Q: What is the target, and where does the binder sit?

A: It is a protein from Bacillota annotated as carbon monoxide dehydrogenase, possibly a single domain. The site spans helices, strands and loops, mixing hydrophobic side chains with glycines, lysines and an arginine. All structures and outcomes here are computed, not measured.

Q: The target sequence is: MQLEGTKEFPTNPQETYSLMTDPDVLVTAMPGLKSLKKTSDYQYEAQIEVGVAGIKGQYQGVLEMRDVLPGSGYTLVISGQGPTGFMEASVHVRFEENASEQPGCTMHYRGDAHVGGTVAGVGQRILSGVAKLLINQFFKSLVAQASSIAAQ

The starting minibinder, 65 residues long, is: EDEDEENRELMLEVLKDEIEYLSRRSGSKRARRLLPMAKEIYDKIANGDNYEKYIHFLIFFLLNQ

Predicted starting complex, target first:
Amino acid sequence: MQLEGTKEFPTNPQETYSLMTDPDVLVTAMPGLKSLKKTSDYQYEAQIEVGVAGIKGQYQGVLEMRDVLPGSGYTLVISGQGPTGFMEASVHVRFEENASEQPGCTMHYRGDAHVGGTVAGVGQRILSGVAKLLINQFFKSLVAQASSIAAQ
Amino acid sequence: EDEDEENRELMLEVLKDEIEYLSRRSGSKRARRLLPMAKEIYDKIANGDNYEKYIHFLIFFLLNQ
């Protein structure tokens, strides 16, 4: 399953890159993400907790940054595993300065996601909608946090 | 804010699709457990609650079958 689009950020490419690679920012921006513990220069162990009262799931995952070009782009790879299934997603991002000395940047993204395991067929049915909602919420939070910085 | 309404509508569509799927399989243990929760979340969002509070729950439908 593939997704692509753009998001306008009020921060310049370097500021936006720094924001998007900050683990505290990512924890705020990713639904269900409770913690990121750095395991190497470009890799984190992720703790994901999801659920409502009476039903909870805890998942462990890995967040990795690949093909890093600071201020220019990188690929974010996220994987998660639960009792009966797993997911893997990758998002390639590239930052482009806005024209004519306008502040901020345009971020271009292209993402791929899939689910697997015992129940992959069921999860695949809703994967496109869920992936759109998760990525839209992720970038909405990042833009909101960037806007807070730009207002300084 | 147009994006927020589009996302709310998409969330409702995803939940409706899952509700219909689970309803057709209502004899399963998964459906008996999850169908009431999906309906409750759908109703709360449809009645004005903020859909963002429930996005993390969708991960549960993907991974915890």
């Amino acid at each position: 399953m593939q997704l692509e689009g753009t998001k306008e950020f009020p921060t310049n490419p370097q500021e936006t890159y720094s924001l998007m690679t900050d683990p505290d920012v990512l924890v705020t921006a990713m639904p269900g993400l409770k913690s990121l513990k750095k395991t190497s220069d470009y890799q984190y162990e992720a703790q994901i907790e999801v659920g409502v009262a009476g039903i909870k799931g805890q998942y462990q995952g890995v967040l990795e940054m690949r093909d890093v070009l600071p201020g220019s782009g990188y690929t974010l790879v996220i994987s998660g595993q639960g009792p009966t299934g797993f997911m893997e997603a990758s998002v390639h991002v590239r930052f482009e300065e806005n024209a004519s000395e306008q502040p901020g940047c345009t971020m271009h993204y292209r993402g791929d996601a899939h689910v697997g395991g015992t129940v992959a067929g069921v999860g695949q049915r809703i994967l496109s909608g869920v992936a759109k909602l998760l990525i839209n919420q992720f970038f909405k939070s990042l833009v909101a946090q960037a806007s807070s910085i730009a207002a300084q | 804010e147009d994006e927020d309404e589009e996302n709310r509508e998409l969330m409702l569509e995803v939940l409706k699709d899952e509700i219909e799927y689970l309803s057709r399989r209502s004899g399963s243990k998964r459906a008996r457990r999850l169908l009431p929760m999906a309906k409750e979340i759908y109703d709360k969002i449809a009645n004005g609650d903020n859909y963002e509070k429930y996005i993390h729950f969708l991960i549960f439908f993907l991974l915890n079958q």

Round one makes the binder mutations E3D and L63R. Is binding predicted to be lost?

A: Yes, predicted binding declines sharply, so the start remains the current lead. Asp3 loses the salt bridge to target Lys7. Arg63 keeps target Tyr59 but leaves Phe86 and Met87, and the binder shifts. A charge may suit that hydrophobic spot poorly, though the two mutations aren't separated.

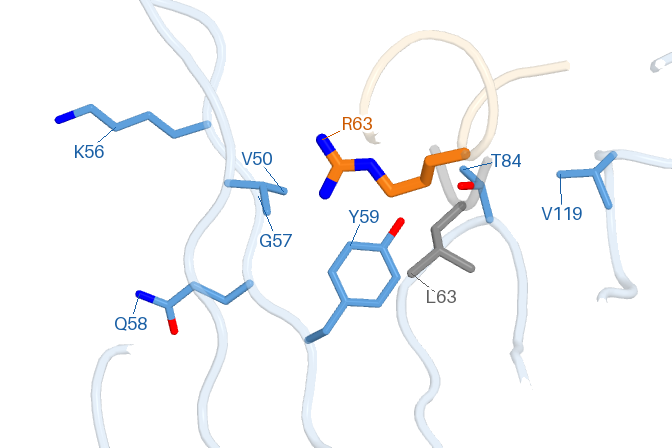
L63R, with the old side chain gray, the new one orange, and target residues including Tyr59 and Thr84 blue. Only one of the repeated predictions is pictured each time, with dashes for its possible hydrogen bonds; only those that persist from model to model count as bonds in the text.

Q: Is the E3D and E52D variant modelled as a stronger binder?

A: No, it's predicted to be weaker, and is dropped. Asp3 keeps its salt bridge this time, but Asp52 hardly reaches target Gln137 and Lys140, where Glu52 had packing and a salt bridge. Aspartate has the same charge but may be too short here.

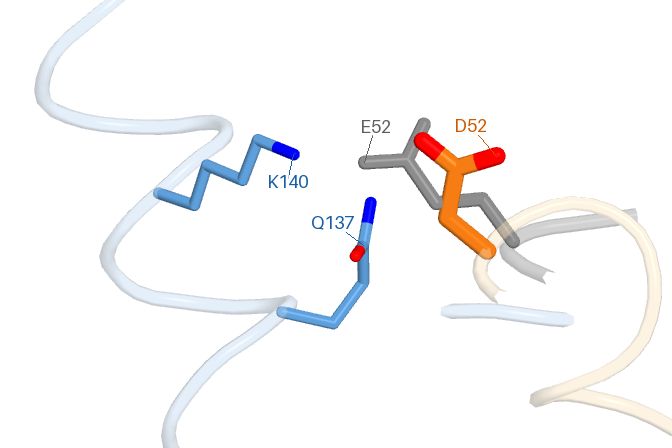
E52D beside target Gln137 and Lys140.

Q: Is the effect of Y21D with L58W on computed affinity positive, negative, or null?

A: Strongly negative in the prediction, so neither stays. Binder Tyr21 lay against target Val122 and Arg125, and binder Leu58 against target Val130 and Leu133. The variant can't be placed reliably, so its contacts are unknown.

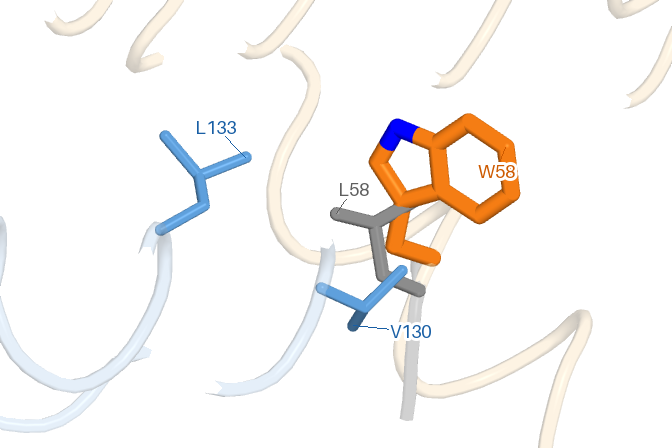
L58W with target Val130 and Leu133.

Q: What does L58F alone do to binding?

A: It greatly weakens predicted binding and is discarded. Again no trustworthy arrangement emerges. With only one mutation involved, this suggests that the space against target Val130 and Leu133 fits leucine but not a rigid aromatic ring.

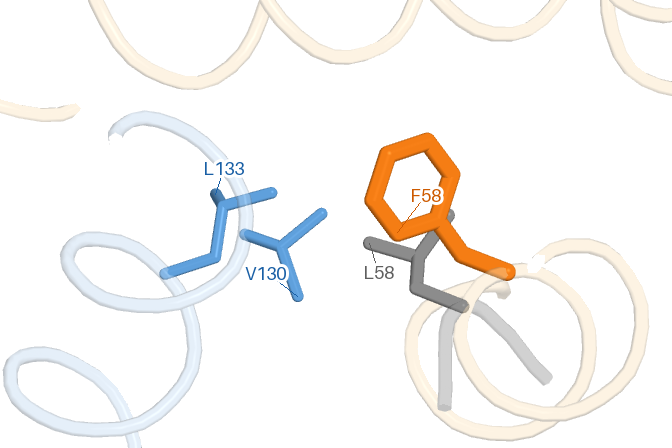
L58F with target Val130 and Leu133.

Q: Is predicted binding lost with D17Y and F60Q?

A: Yes, it's expected to fall steeply, and the start still leads. Tyr17 trades a salt bridge with target Arg125 for packing on Val122 and Ile126. Binder Phe60 covered target Val50, Ile55 and Gly57, whereas polar Gln60 only grazes target Val52. The binder also moves, and either mutation could be responsible.

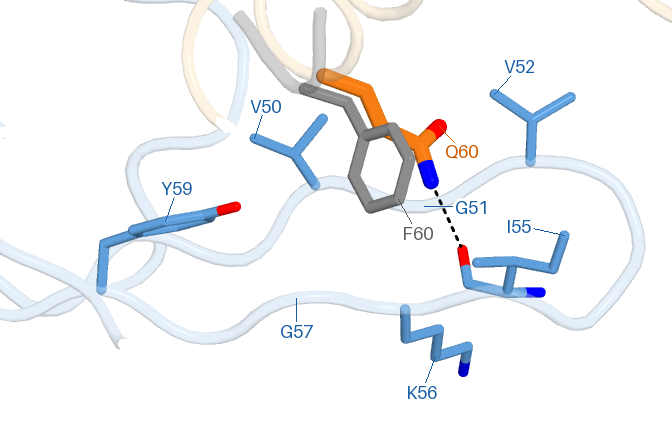
F60Q near target Val50, Val52, Ile55 and Gly57.

Q: Is the F57Y variant expected to be a stronger binder?

A: No, it's predicted to bind about as well, so it isn't adopted. The ring still rests on target Gly51 and Val52, and tyrosine adds a hydrogen bond to the Gly51 backbone. Binder Ile55 loses target Pro31, which may offset that gain.

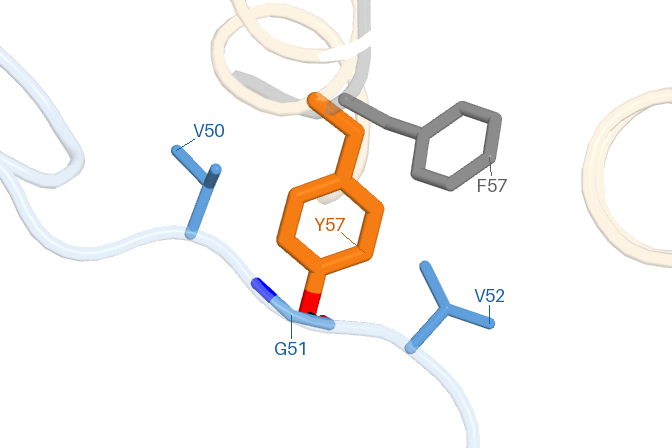
F57Y beside target Val50, Gly51 and Val52.

Q: Is the modelled effect of L63I with Q65V positive, negative, or null?

A: Null for predicted affinity, and the current lead stands. Ile63 retains only target Tyr59. Val65 has no lasting contact, whereas Gln65 met target Val119 and Val122. Both positions lose backbone hydrogen bonds to target Thr84. The contacts don't explain why this costs so little.

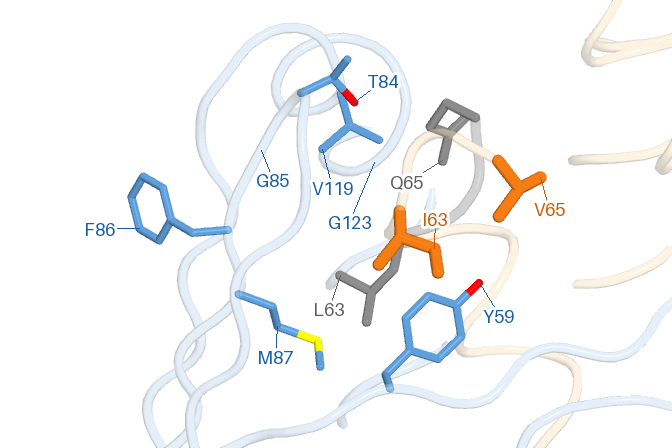
L63I and Q65V with target residues including Tyr59, Thr84 and Val119.

Q: What do H56E and F60V do to binding?

A: They strengthen predicted binding, and both enter the current lead. Glu56 keeps target Pro31 and Val50 and adds Gly32, losing histidine's hydrogen bond to the Gly51 backbone. Val60 holds only target Val50, while binder Ile59 gains target Tyr59. A smaller hydrophobic residue at 60 may let the helix settle better, but neither mutation can be credited alone.

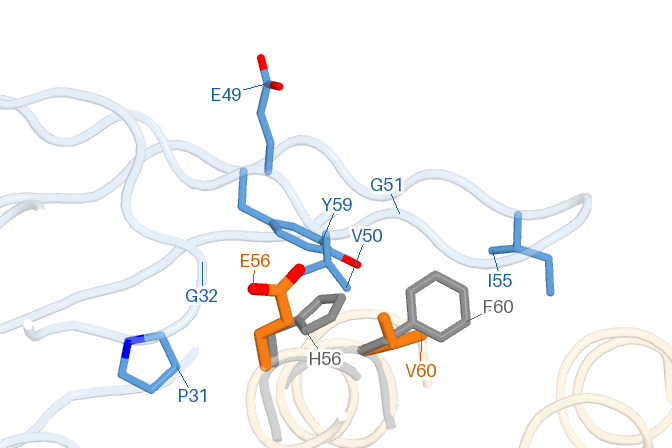
H56E and F60V near target Pro31, Gly32, Val50 and Ile55.

Q: On that new lead, is modelled binding lost with L10V?

A: Yes, predicted binding drops a long way, so Leu10 stays. Leucine spans target Gly129, Lys132 and Leu133, while valine reaches only Gly129. The binder shifts, and its Glu18 and Tyr21 lose target Arg125. Leucine's reach probably helps position the first helix.

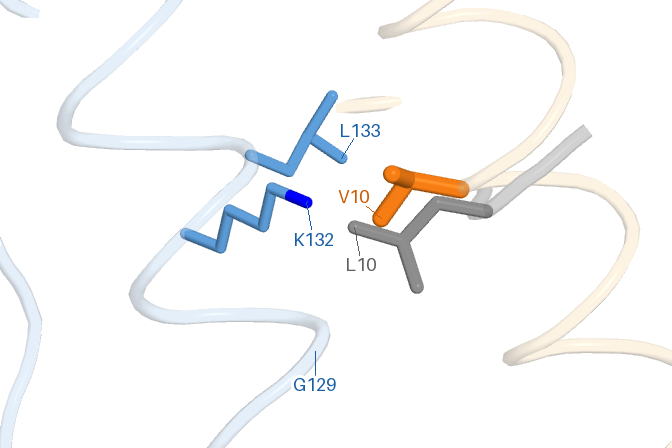
L10V against target Gly129, Lys132 and Leu133.

Q: Is the M11V variant predicted to be a stronger binder?

A: No, it's modelled as far weaker and is set aside. Valine touches target Leu133 as methionine did, yet the binder again shifts and loses those Arg125 contacts. A short, beta-branched side chain may alter the helix or how it sits, even with the local contact intact.

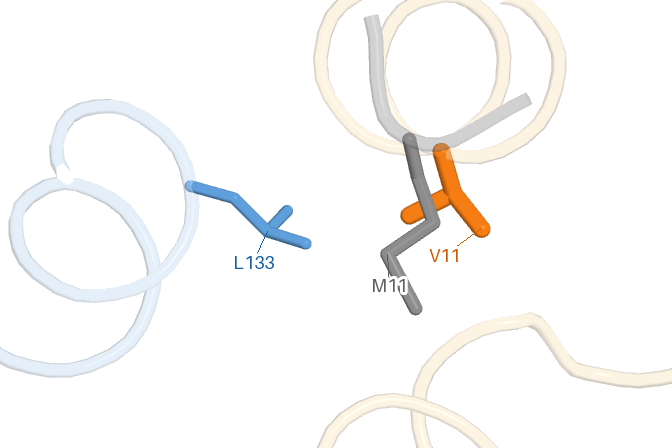
M11V against target Leu133.

Q: Is the effect of F57Y on the current lead positive, negative, or null?

A: Positive for predicted affinity, so it joins H56E and F60V. Phe57 touched target Val50, Gly51 and Val52, and tyrosine keeps only Val52. Elsewhere, binder Asp17 gains target Ile126 and binder Arg33 gains target Ile55, while some contacts with target Arg125 disappear. The local contacts don't explain the gain, but the earlier neutral result suggests this mutation depends on its neighbours.

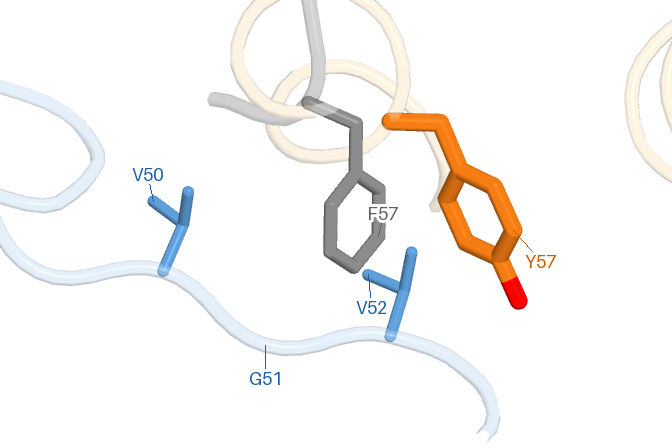
F57Y with target Val50, Gly51 and Val52.

Q: What do D4Q and V60Y do to binding?

A: They weaken predicted binding, and neither is kept. Gln4 replaces a salt bridge to target Lys140 with a hydrogen bond. Tyr60 keeps target Val50 and Ile55 but exchanges Val52 for Gly57, resembling the original phenylalanine. The lost charge, the restored bulk, or both could matter.

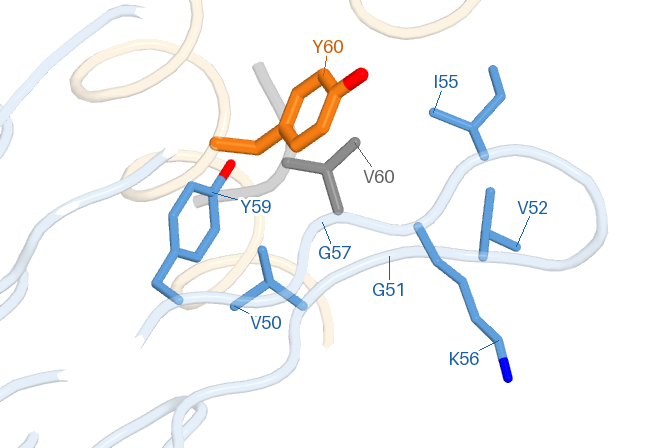
V60Y near target Val50, Val52, Ile55 and Gly57.

Q: Is computed binding lost with L63I alone?

A: Yes, it's predicted to decline heavily, so Leu63 remains. In this lead, leucine lies along target Gly57, Gln58 and Tyr59. Isoleucine keeps only Tyr59, and binder Leu62 loses its backbone hydrogen bond to target Thr84. L63I was tolerated alongside Q65V in the starting design, so the cost of its different branching appears to depend on context.

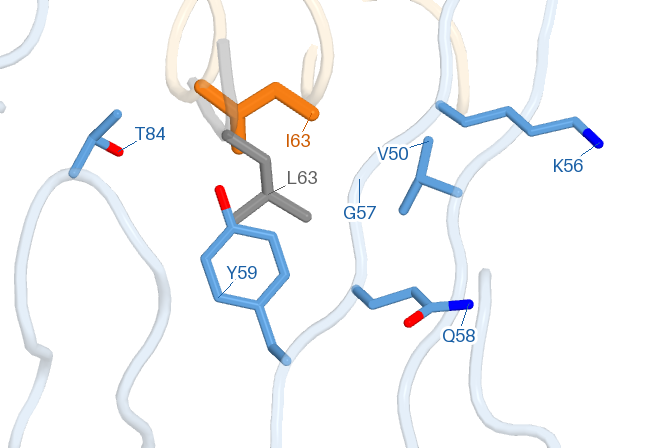
L63I beside target Gly57, Gln58, Tyr59 and Thr84.

Q: Is the E18M variant modelled as a stronger binder?

A: Yes, it's predicted to be stronger and becomes the current lead. Glu18, having already lost its salt bridge, only brushed target Val122 and Ile126. Methionine packs against Ile126, plausibly a better match for that nonpolar patch. Binder Phe61 also gains target Val122, and binder Gln65 a backbone hydrogen bond to target Thr118, though binder Tyr57 loses target Val52.

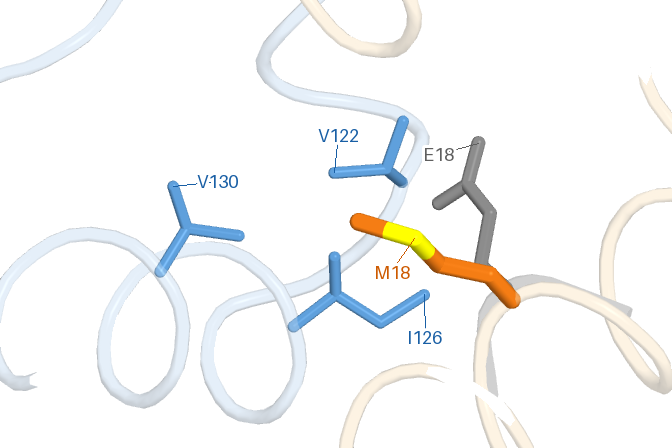
E18M with target Val122, Ile126 and Val130.

Q: Is the effect of Y21S with M37I on predicted affinity positive, negative, or null?

A: Null in the model, so the current lead is unchanged. Ser21 largely gives up tyrosine's packing on target Val122 and Ile126. Ile37 keeps target Ile55 and swaps Val52 for Ala53, while binder Tyr57 regains target Val52. Either the ring at 21 is dispensable here or the other changes compensate.

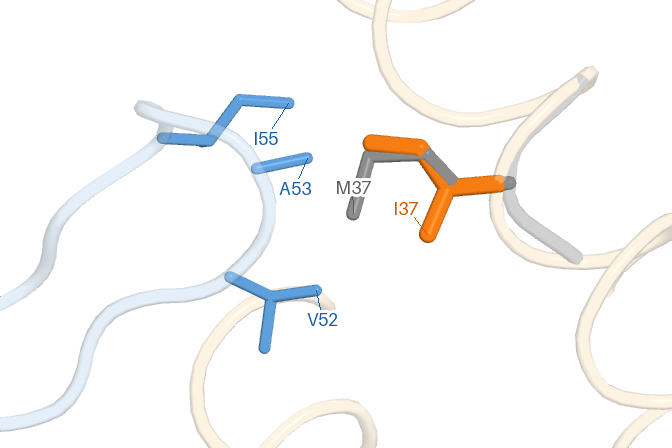
M37I near target Val52, Ala53 and Ile55.

Q: What do L10F and L58V do to binding?

A: They weaken predicted binding and aren't carried forward. Phe10 keeps target Lys132 and Leu133 and adds Gly129, but Val58 holds only target Val130, losing Leu133. Binder Asn7 and Met18 lose packing on target Asn136 and Ile126, respectively. Valine may underfill its space, or the ring may displace the first helix.

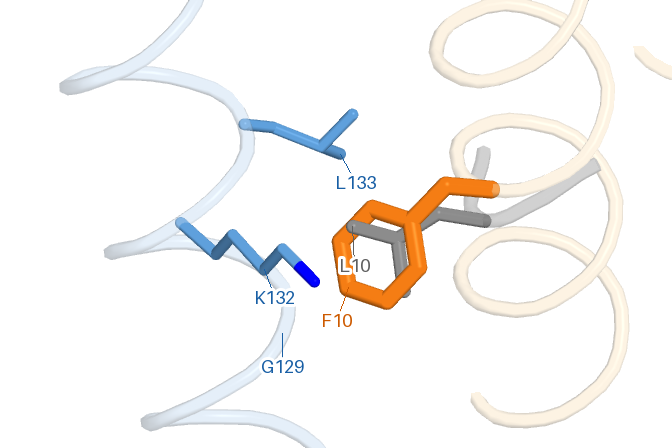
L10F against target Gly129, Lys132 and Leu133.

Q: Which design comes out best overall?

A: The one carrying E18M, H56E, F57Y and F60V. It is predicted to bind far better than the start, with a confidently modelled interface.

Its sequence is: EDEDEENRELMLEVLKDMIEYLSRRSGSKRARRLLPMAKEIYDKIANGDNYEKYIEYLIVFLLNQ

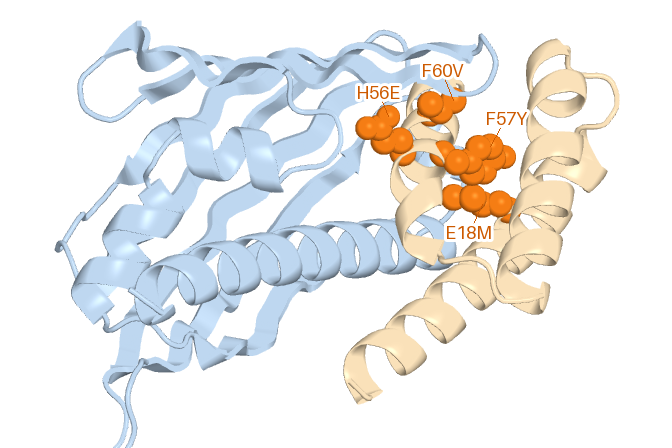
The final complex, with the target pale blue, the binder pale orange, and side chains that differ from the start as orange spheres.

Q: What does this target want from a binder?

A: The predictions favor closely fitted hydrophobic side chains on two surfaces. Against the target helix bearing Ile126, Val130 and Leu133, they favor binder Leu10, Met11, Met18 and Leu58. Along the target stretch from Val50 to Tyr59, they favor binder Leu63 and a compact Val60 paired with Glu56, with Tyr57 helping once that pair is present. Binder Ile59 and Leu62 add packing, though neither is varied.

Around that core, the favored design keeps salt bridges from binder Glu3 to target Lys7, Asp17 to target Arg125, and Asp4 and Glu52 to target Lys140. Their individual value is less certain, since each is only changed alongside another mutation.

The predictions argue most clearly against an aromatic ring at binder position 58, valine at 10 or 11, and isoleucine at 63 in the improved background. Arginine at 63, aspartate at 52, and glutamine or tyrosine at 60 also look unfavorable, on the weaker evidence of paired mutations.